# Designing an antibody Fv against RsfS

The target is the ribosomal silencing factor RsfS from Gammaproteobacteria: MPKIPSEVKKIKKICLEALDDMKAQDVSEIDIDKYSSFASNLIIATGTSSRHLKSISEKIIDTLKDNKIKILGTEGQEAKEWILIDIGDILVNIMTEESREHYDLESLWDREQT

The starting Fv, with its heavy and light chains each numbered sequentially: VH: EVKLVESGPELKKPGETVKISCKASGFTIKYNYINWVKQAPGKGLKWMGWILLLFNKLTYADDFKGRFAFSLETSASTAYLQINNLKNEDTATYFCARRFYFPKGGTYWGQGTTLTVSS VL: DIVMTQAPATLSVTPGDRVSLSCRASQSIGKRVYWYQQKSHESPRLLLKYNGSLESGIPSRFSGSGSGSDFTLTINSVEPEDVGMYYCQNRYNYRLTFGGGTKLEIK

Predicted complex (target, then binder):
């Protein structure tokens, strides 16, 4: 089934508000809909410590559950550097500054890399 | 615990198709880059491209645009390299390799699949 | 695609020697270079990430230096088990081209 744009916008708003509430830094949004049949939005944010990453992720997960939004997967919740929340339409990456620079997810979608 | 196990050796004739598999264990294949690398006999490593299912992104090296196709089967934790319309110059060992995306270790290589194409 | 040029093609050494292998990129790539070792009839093994960060389990005699377009892999004291091919790999633009390789052999 095609994803309904209003549902994606609602989920994205929940994620962005949780990131803001939890003081995540350098929040970046990338529209990947024309490149991916799997997800339409990539969100990347920086946390200041492993504890901060965990707190941000828990806030997002709890809020999504409260709104009855299915989470397809999470990775790295026990990791100290990088947490992935896979919501299907939206992929949220919460990273330390060092991990964000090292793995450089933003450059993956640079239009010059096609 | 992290392993990539490739399918066995292949002997093919020109014009045929081959599908090489790369079975992953110890990590979630969806969240990892799976690279393919060709090494012709006596030659160096040649990057063919990669696939990342998480973002549904594929990239092929220039020399491998056309007859080559990467795919993933998440339920089987397996990556595939398909080569259509085989040619003699496709004779090589083909490696799959994962780029670490999460904290469970470094870069891992499969053992390689030897493909021989001869008439 | 970015061309990675390795020199020398073959390097013959005595155990204990300090040796340096050169890798040059066709454009500036920062420190985004990986180094691999491949022994005869084996899969390649990652030695260094980002031209300096040792992969887990790799001996400290291996080190990387350089940035921009000129990179060097150094083996501080060559051991007999270091015989094999060494490849640099571009990691700058997700088009992950390899150099042609340097063969390290014992005299």
């Amino acid at each position: 089934m095609p994803k309904i744009p209003s549902e994606v916008k609602k989920i994205k708003k929940i994620c962005l508000e949780a990131l803001d509430d939890m003081k995540a830094q350098d929040v970046s949004e990338i529209d990947i809909d024309k490149y991916s049949s799997f997800a339409s939005n990539l969100i990347i944010a920086t946390g200041t410590s492993s504890r901060h990453l965990k707190s941000i992720s828990e806030k997002i997960i709890d809020t999504l559950k409260d709104n009855k939004i299915k989470i397809l997967g999470t990775e790295g919740q026990e990791a100290k550097e990088w947490i992935l929340i896979d919501i299907g339409d939206i992929l949220v990456n919460i990273m330390t500054e060092e991990s964000r620079e090292h793995y450089d997810l933003e450059s993956l979608w640079d239009r010059e890399q096609t | 615990e992290v392993k990539l196990v490739e399918s066995g050796p292949e002997l093919k004739k020109p014009g045929e198709t081959v599908k090489i598999s790369c079975k992953a264990s110890g990590f979630t294949i969806k969240y990892n880059y799976i690279n393919w690398v060709k090494q012709a006999p006596g030659k160096g490593l040649k990057w063919m491209g990669w696939i990342l299912l998480l973002f549904n992104k594929l990239t092929y090296a220039d020399d491998f645009k056309g007859r080559f196709a990467f795919s993933l089967e998440t339920s089987a934790s397996t990556a595939y390299l398909q080569i259509n319309n085989l040619k003699n110059e496709d004779t090589a060992t083909y490696f799959c390799a994962r780029r670490f995306y999460f904290p469970k270790g470094g870069t891992y290589w499969g053992q390689g699949t030897t493909l021989t194409v001869s008439s | 695609d970015i061309v990675m040029t390795q020199a020398p093609a073959t390097l013959s050494v005595t155990p204990g020697d300090r040796v340096s292998l050169s890798c040059r990129a066709s454009q500036s790539i920062g420190k985004r270079v990986y180094w691999y070792q491949q022994k005869s009839h084996e899969s390649p093994r990652l030695l260094l990430k980002y031209n300096g960060s040792l992969e887990s389990g790799i001996p400290s005699r291996f080190s990387g230096s350089g940035s921009g377009s000129d990179f060097t892999l150094t083996i501080n004291s060559v051991e007999p088990e270091d015989v094999g091919m060494y490849y640099c790999q571009n990691r700058y633009n997700y088009r992950l081209t390899f150099g042609g390789g340097t063969k390290l052999e014992i005299k």

Every structure and binding verdict here is a prediction from a modelled interface, not a measurement.

1. Q: Heavy F55, in CDR-H2, rests against target L42, L91, L105, L108 and W109. What does adding a hydroxyl with F55Y do? A: Predicted affinity is about the same, so the starting design remains the running best. The tyrosine keeps target L42, L91 and W109 and reaches I32, but leaves L105 and L108. This looks like an even trade within a hydrophobic patch.

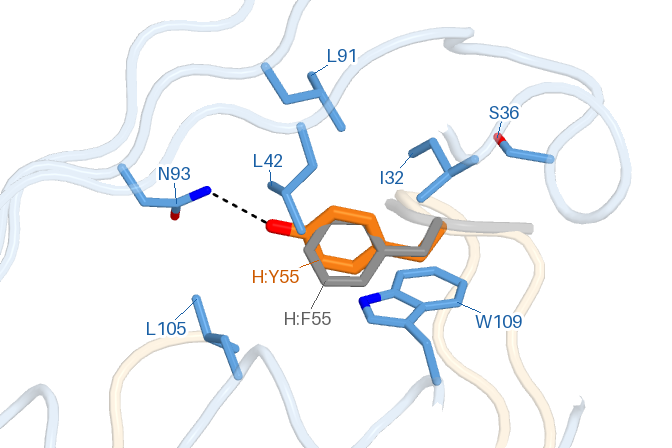
Heavy F55Y, with the old side chain in gray, the new one in orange and target residues, including I32, L42, L91 and W109, in blue. Each close-up shows one of several predicted models, with close polar atoms joined by dashes; some don't hold up in repeat predictions, and the text doesn't count them.

2. Q: Heavy R99, in CDR-H3, only grazes target Y103. How does the uncharged R99M fare? A: It scores above the start and becomes the running best. The methionine has no lasting contact with the target, though heavy F55 now reaches target I32. Removing a charge with no target partner may help, but the contacts do not settle the reason.

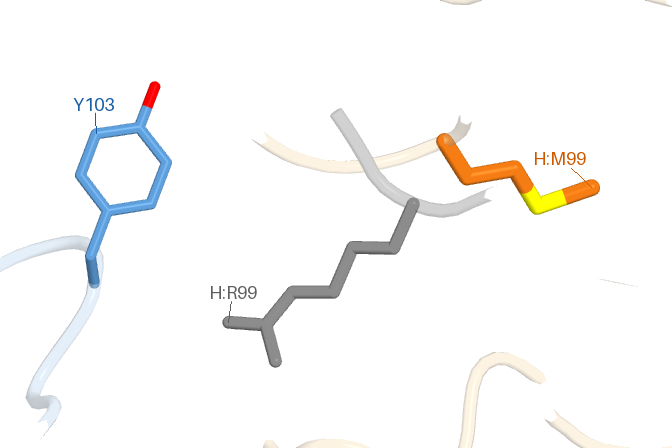
Heavy R99M beside target Y103.

3. Q: Next door, heavy F100 lies against target Y103. What follows from the smaller F100V? A: The modelled interaction gets weaker, and F100 stays. The variant cannot be placed reliably on the target, so its contacts are unknown. A short, branched valine may fill less of the space the ring occupied.

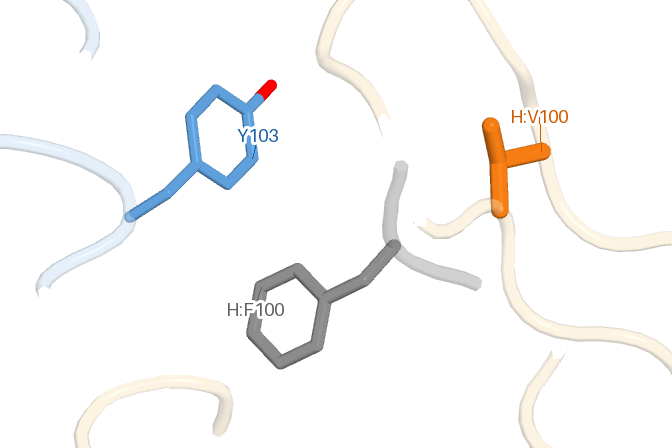
Heavy F100V beside target Y103.

4. Q: In CDR-H3, heavy F102 touches target W82 and L84, and heavy P103 touches target G76, A79, E81 and W82. In CDR-L3, light Y94 hydrogen-bonds to the backbone of target Y103 and D104 and leans on Y103 and L108, while light R95 has no steady partner. What happens with heavy F102S/P103K plus light Y94L/R95P? A: The predicted loss is large, and none of the four is kept. No trustworthy pose emerges. Removing one proline and adding another could reshape both loops, but no single substitution can be blamed.

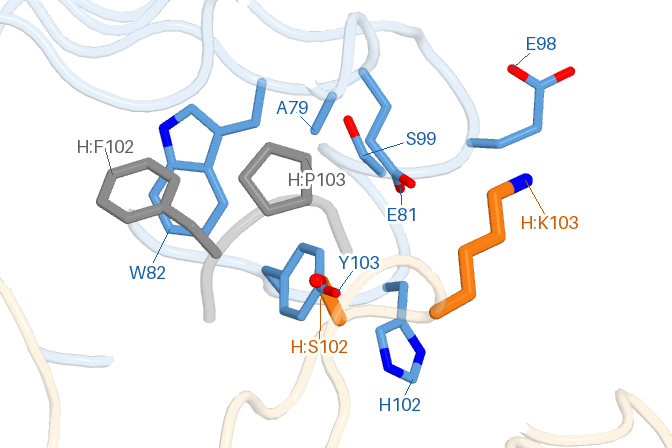
Heavy F102S/P103K, with the variant laid onto the earlier design's pose, near target A79, E81, W82 and Y103.

5. Q: What if light Y94G alone removes the side chain that meets target Y103, D104 and L108? A: Predicted affinity is lower, so the tyrosine stays. The variant's placement is uncertain. Glycine offers nothing to cover this surface and loosens the backbone, and either could matter.

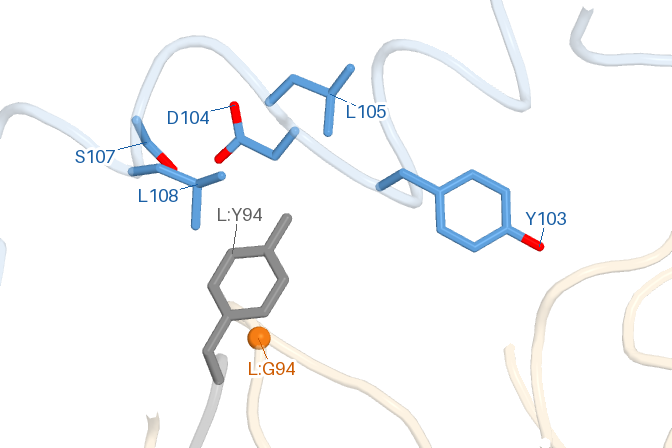
Light Y94G near target Y103, D104 and L108.

6. Q: Light R32, in CDR-L1, hydrogen-bonds to the backbone of target E101 and lies along H102. How does R32S compare? A: It scores below the running best and is dropped. There is no dependable structure to inspect, but serine is probably too short to span the same gap.

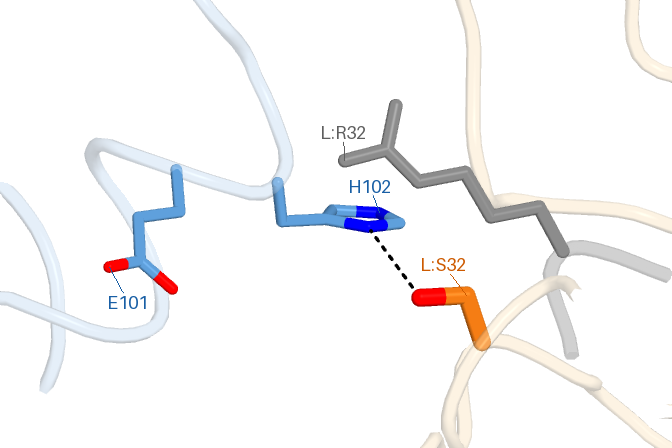
Light R32S with target E101 and H102.

7. Q: Heavy L53, in CDR-H2, contacts target F38. Heavy T107 in CDR-H3 and light R91 and Y92 in CDR-L3 have no regular target partners. What comes of heavy L53A/T107D with light R91D/Y92K? A: A predicted gain carries all four forward. Light D91 and the unchanged light Y34 now hydrogen-bond to target H102. Heavy A53 only brushes target F38, and heavy D107 and light K92 make no steady contact. Aspartate is a good acceptor for a histidine's hydrogen bond, so the new bonds plausibly help, though this round isolates no substitution.

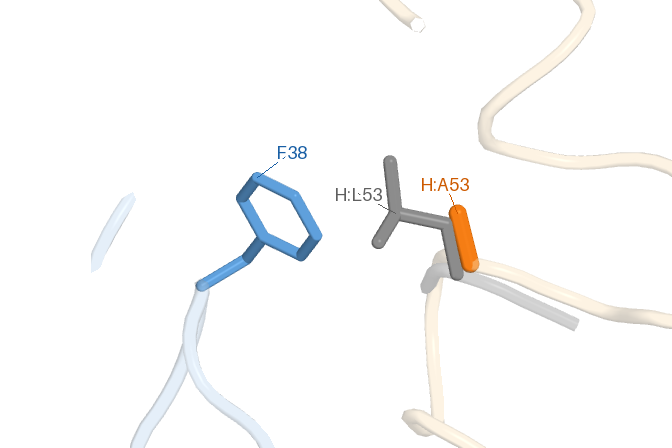
Heavy L53A beside target F38.

8. Q: Light R32 now touches target H102 and bonds to its backbone. Light Y94 bonds to the backbone of target Y103 and D104 and touches L108. What does light R32Y/Y94L do? A: The modelled interaction gets stronger, and the pair joins the running best. In a shifted pose, light Y32 hydrogen-bonds to target E81 and the S99 backbone while nestling against E98, H102 and Y103. Light L94 covers target Y103 and L108. Light K31 gains a salt bridge to target E81, and heavy N56 bonds to the target Y35 backbone, while heavy F55 and F100 give up some packing. The new network may outweigh those losses, with credit belonging to the pair.

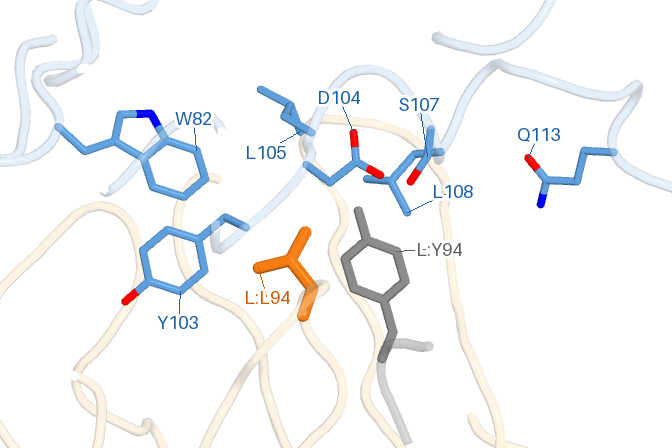
Light Y94L among target W82, Y103, D104 and L108.

9. Q: Heavy F102 sits against target W82 and L84, and light D91 hydrogen-bonds to target H102 and Y103. Where do heavy F102M and light D91Y lead? A: The variant scores far below the running best and is discarded. The methionine keeps only target W82, the tyrosine scarcely meets H102 and Y103, and light K31 loses its salt bridge. A bulky ring may fit poorly where a compact acceptor sat, although the heavy substitution could contribute too.

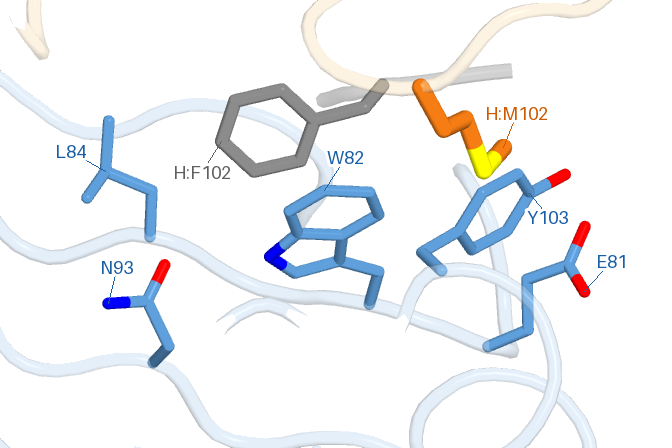
Heavy F102M near target W82, L84 and N93.

10. Q: Heavy L58, in CDR-H2, skims target Q113, and light K92 touches target H102 and bonds to it through its own backbone. Heavy F102 and light D91 have the partners just described. What about heavy L58I/F102L with light D91N/K92R? A: Predicted affinity is lower, leaving the running best unchanged. The pose moves, and heavy L102 meets target E81 and Y103 instead of W82 and L84. Light N91 makes only a backbone bond to target H102, light R92 hardly reaches that residue, and heavy I58 has no stable contact. Losing the light D91 bonds and the light K31 salt bridge may explain it, but the four effects cannot be separated.

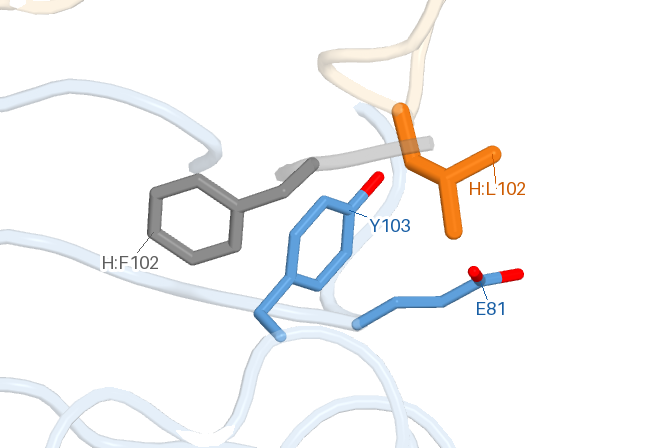
Heavy F102L near target E81 and Y103, with the old binder laid onto the new pose.

11. Q: Heavy F55 currently contacts target L42, L91, L105 and W109. What is the effect of F55L? A: It brings a predicted gain and is kept. The leucine touches only target W109, while heavy Y101 gains contact with target W82. Fewer contacts at this position do not explain a gain, but perhaps the smaller side chain lets neighbouring loops settle better.

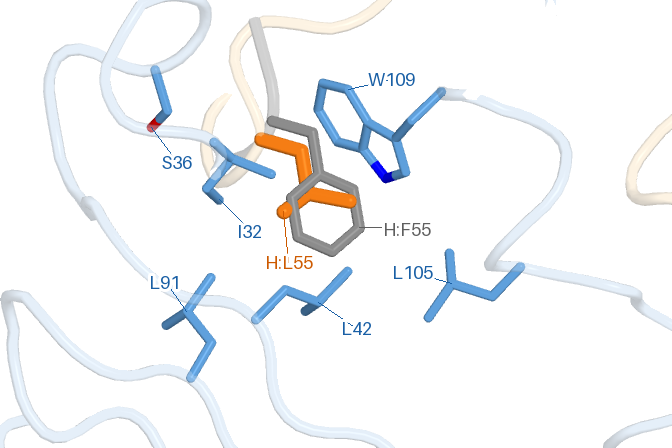
Heavy F55L near target L42, L91, L105 and W109.

12. Q: Heavy K57, in CDR-H2, lies across target L108 and W109 and bonds to the L108 backbone. Heavy F102 still meets target W82 and L84. How does heavy K57L/F102S turn out? A: It scores above the running best and replaces it. The leucine keeps both hydrophobic contacts without carrying a charge. The serine touches target W82 and bonds to its backbone, while its own backbone bonds to target E75. Either change could be responsible. F102S was also in round 4, so a rejected combination need not rule out its members.

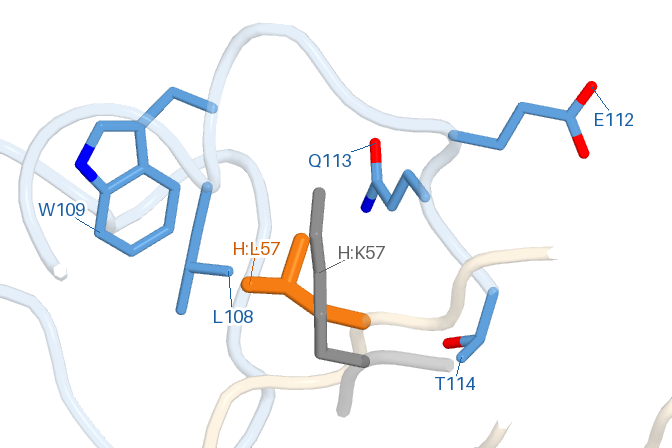
Heavy K57L near target L108, W109 and T114.

13. Q: With heavy S102 bonded to target E75 and W82, what does S102N change? A: Predicted affinity holds roughly level, and serine stays. Asparagine retains the packing and backbone bond at target W82 but loses the bond to E75, suggesting that either small polar residue can serve here.

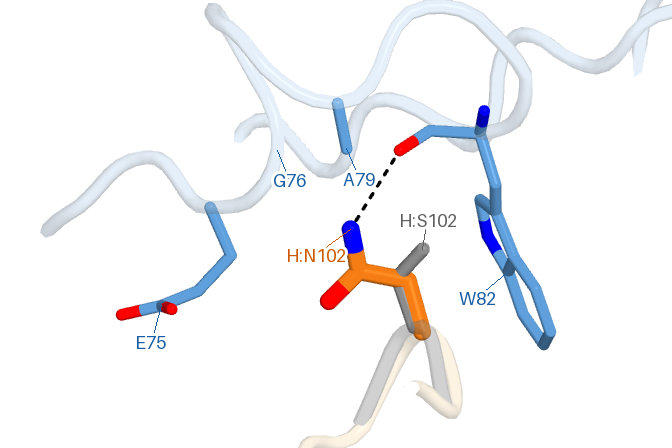
Heavy S102N with target E75, G76, A79 and W82.

14. Q: Light Y32 hydrogen-bonds to target E81 and presses against E98, H102 and Y103. How does Y32N fare? A: The modelled interaction gets much weaker, so tyrosine is retained. Asparagine touches and bonds to target H102 alone. The pose shifts, and despite some new heavy-chain contacts, heavy W50 leaves target L108 and heavy Y101 leaves target W82 and L84. Together with round 6, this suggests that the position needs a large side chain with reach.

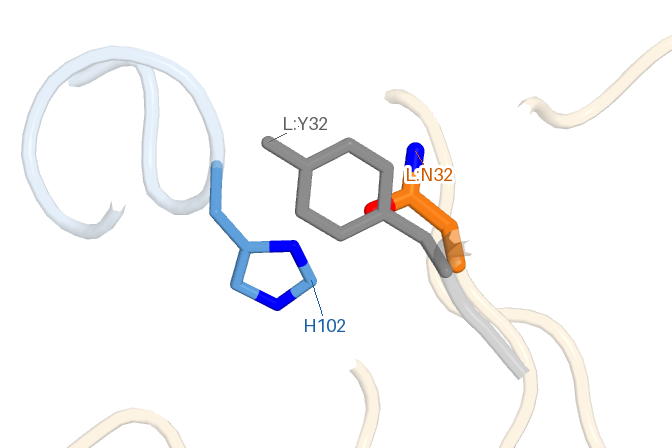
Light Y32N beside target H102, with the old binder laid onto the new pose.

15. Q: Heavy K104, in CDR-H3, forms a salt bridge with target E75, and light K31, in CDR-L1, forms one with target E81. What results from heavy K104A plus light K31N? A: The variant scores about even with the running best, which stands. Neither new residue holds a target contact. The bridges may add little net benefit, as is common when water competes for the charges.

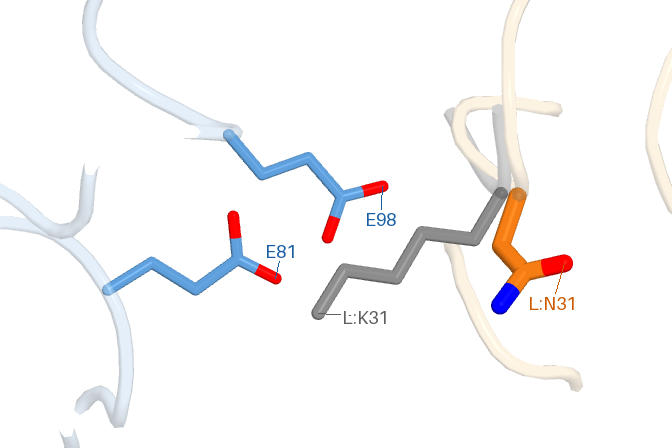
Light K31N with target E81 and E98.

16. Q: Heavy Y31, in CDR-H1, contacts target L84 and D86 and hydrogen-bonds to D86. What does Y31N do? A: The result is a predicted loss, and the substitution is set aside. Asparagine keeps the bond to target D86 and touches E75 and L84. Other heavy residues gain contacts, but heavy Y101 loses target N93 and heavy S102 no longer rests on target W82. The cost may lie in these indirect changes.

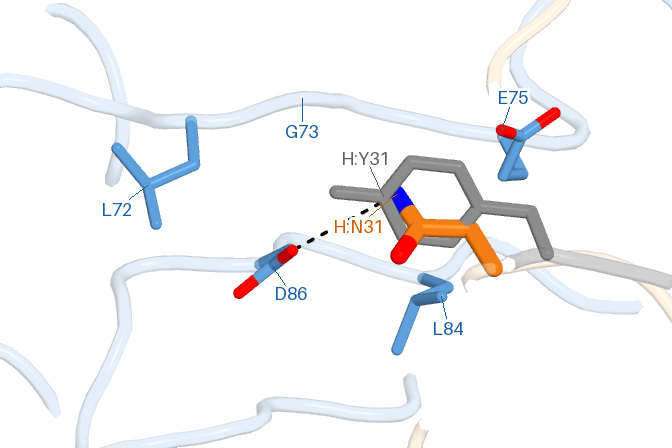
Heavy Y31N near target E75, L84 and D86.

The best design overall comes from round 12. It carries heavy L53A/F55L/K57L/R99M/F102S/T107D and light R32Y/R91D/Y92K/Y94L, scores far above the start and has a confidently predicted interface.

Its sequence is: VH: EVKLVESGPELKKPGETVKISCKASGFTIKYNYINWVKQAPGKGLKWMGWILALLNLLTYADDFKGRFAFSLETSASTAYLQINNLKNEDTATYFCARMFYSPKGGDYWGQGTTLTVSS VL: DIVMTQAPATLSVTPGDRVSLSCRASQSIGKYVYWYQQKSHESPRLLLKYNGSLESGIPSRFSGSGSGSDFTLTINSVEPEDVGMYYCQNDKNLRLTFGGGTKLEIK

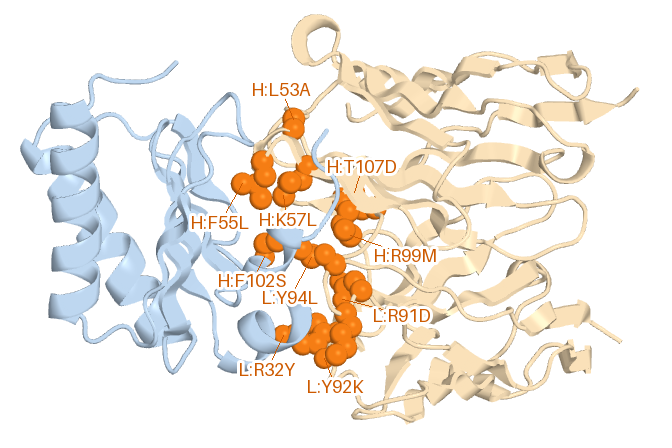
The whole final complex, with the target in pale blue, the binder in pale orange and side chains that differ from the start as orange spheres.

The predictions favor a binder that grips target H102 and Y103 with a large, hydrogen-bonding ring at light 32 and probably a compact aspartate at light 91. Over target L108 and W109, they favor hydrophobic side chains: heavy W50 and leucines at heavy 55, heavy 57 and light 94, though only the leucine at heavy 55 was introduced alone. Along target W82, L84 and D86, the preferred design uses tyrosines at heavy 31 and 101, with a small polar residue at heavy 102.

The salt bridges from heavy K104 and light K31 appear dispensable. The predictions argue against short side chains at light 32, asparagine at heavy 31, valine at heavy 100 and glycine at light 94. Less certainly, since these changes came in combinations, they also discourage replacing light D91 or adding and removing prolines in the CDR3 loops.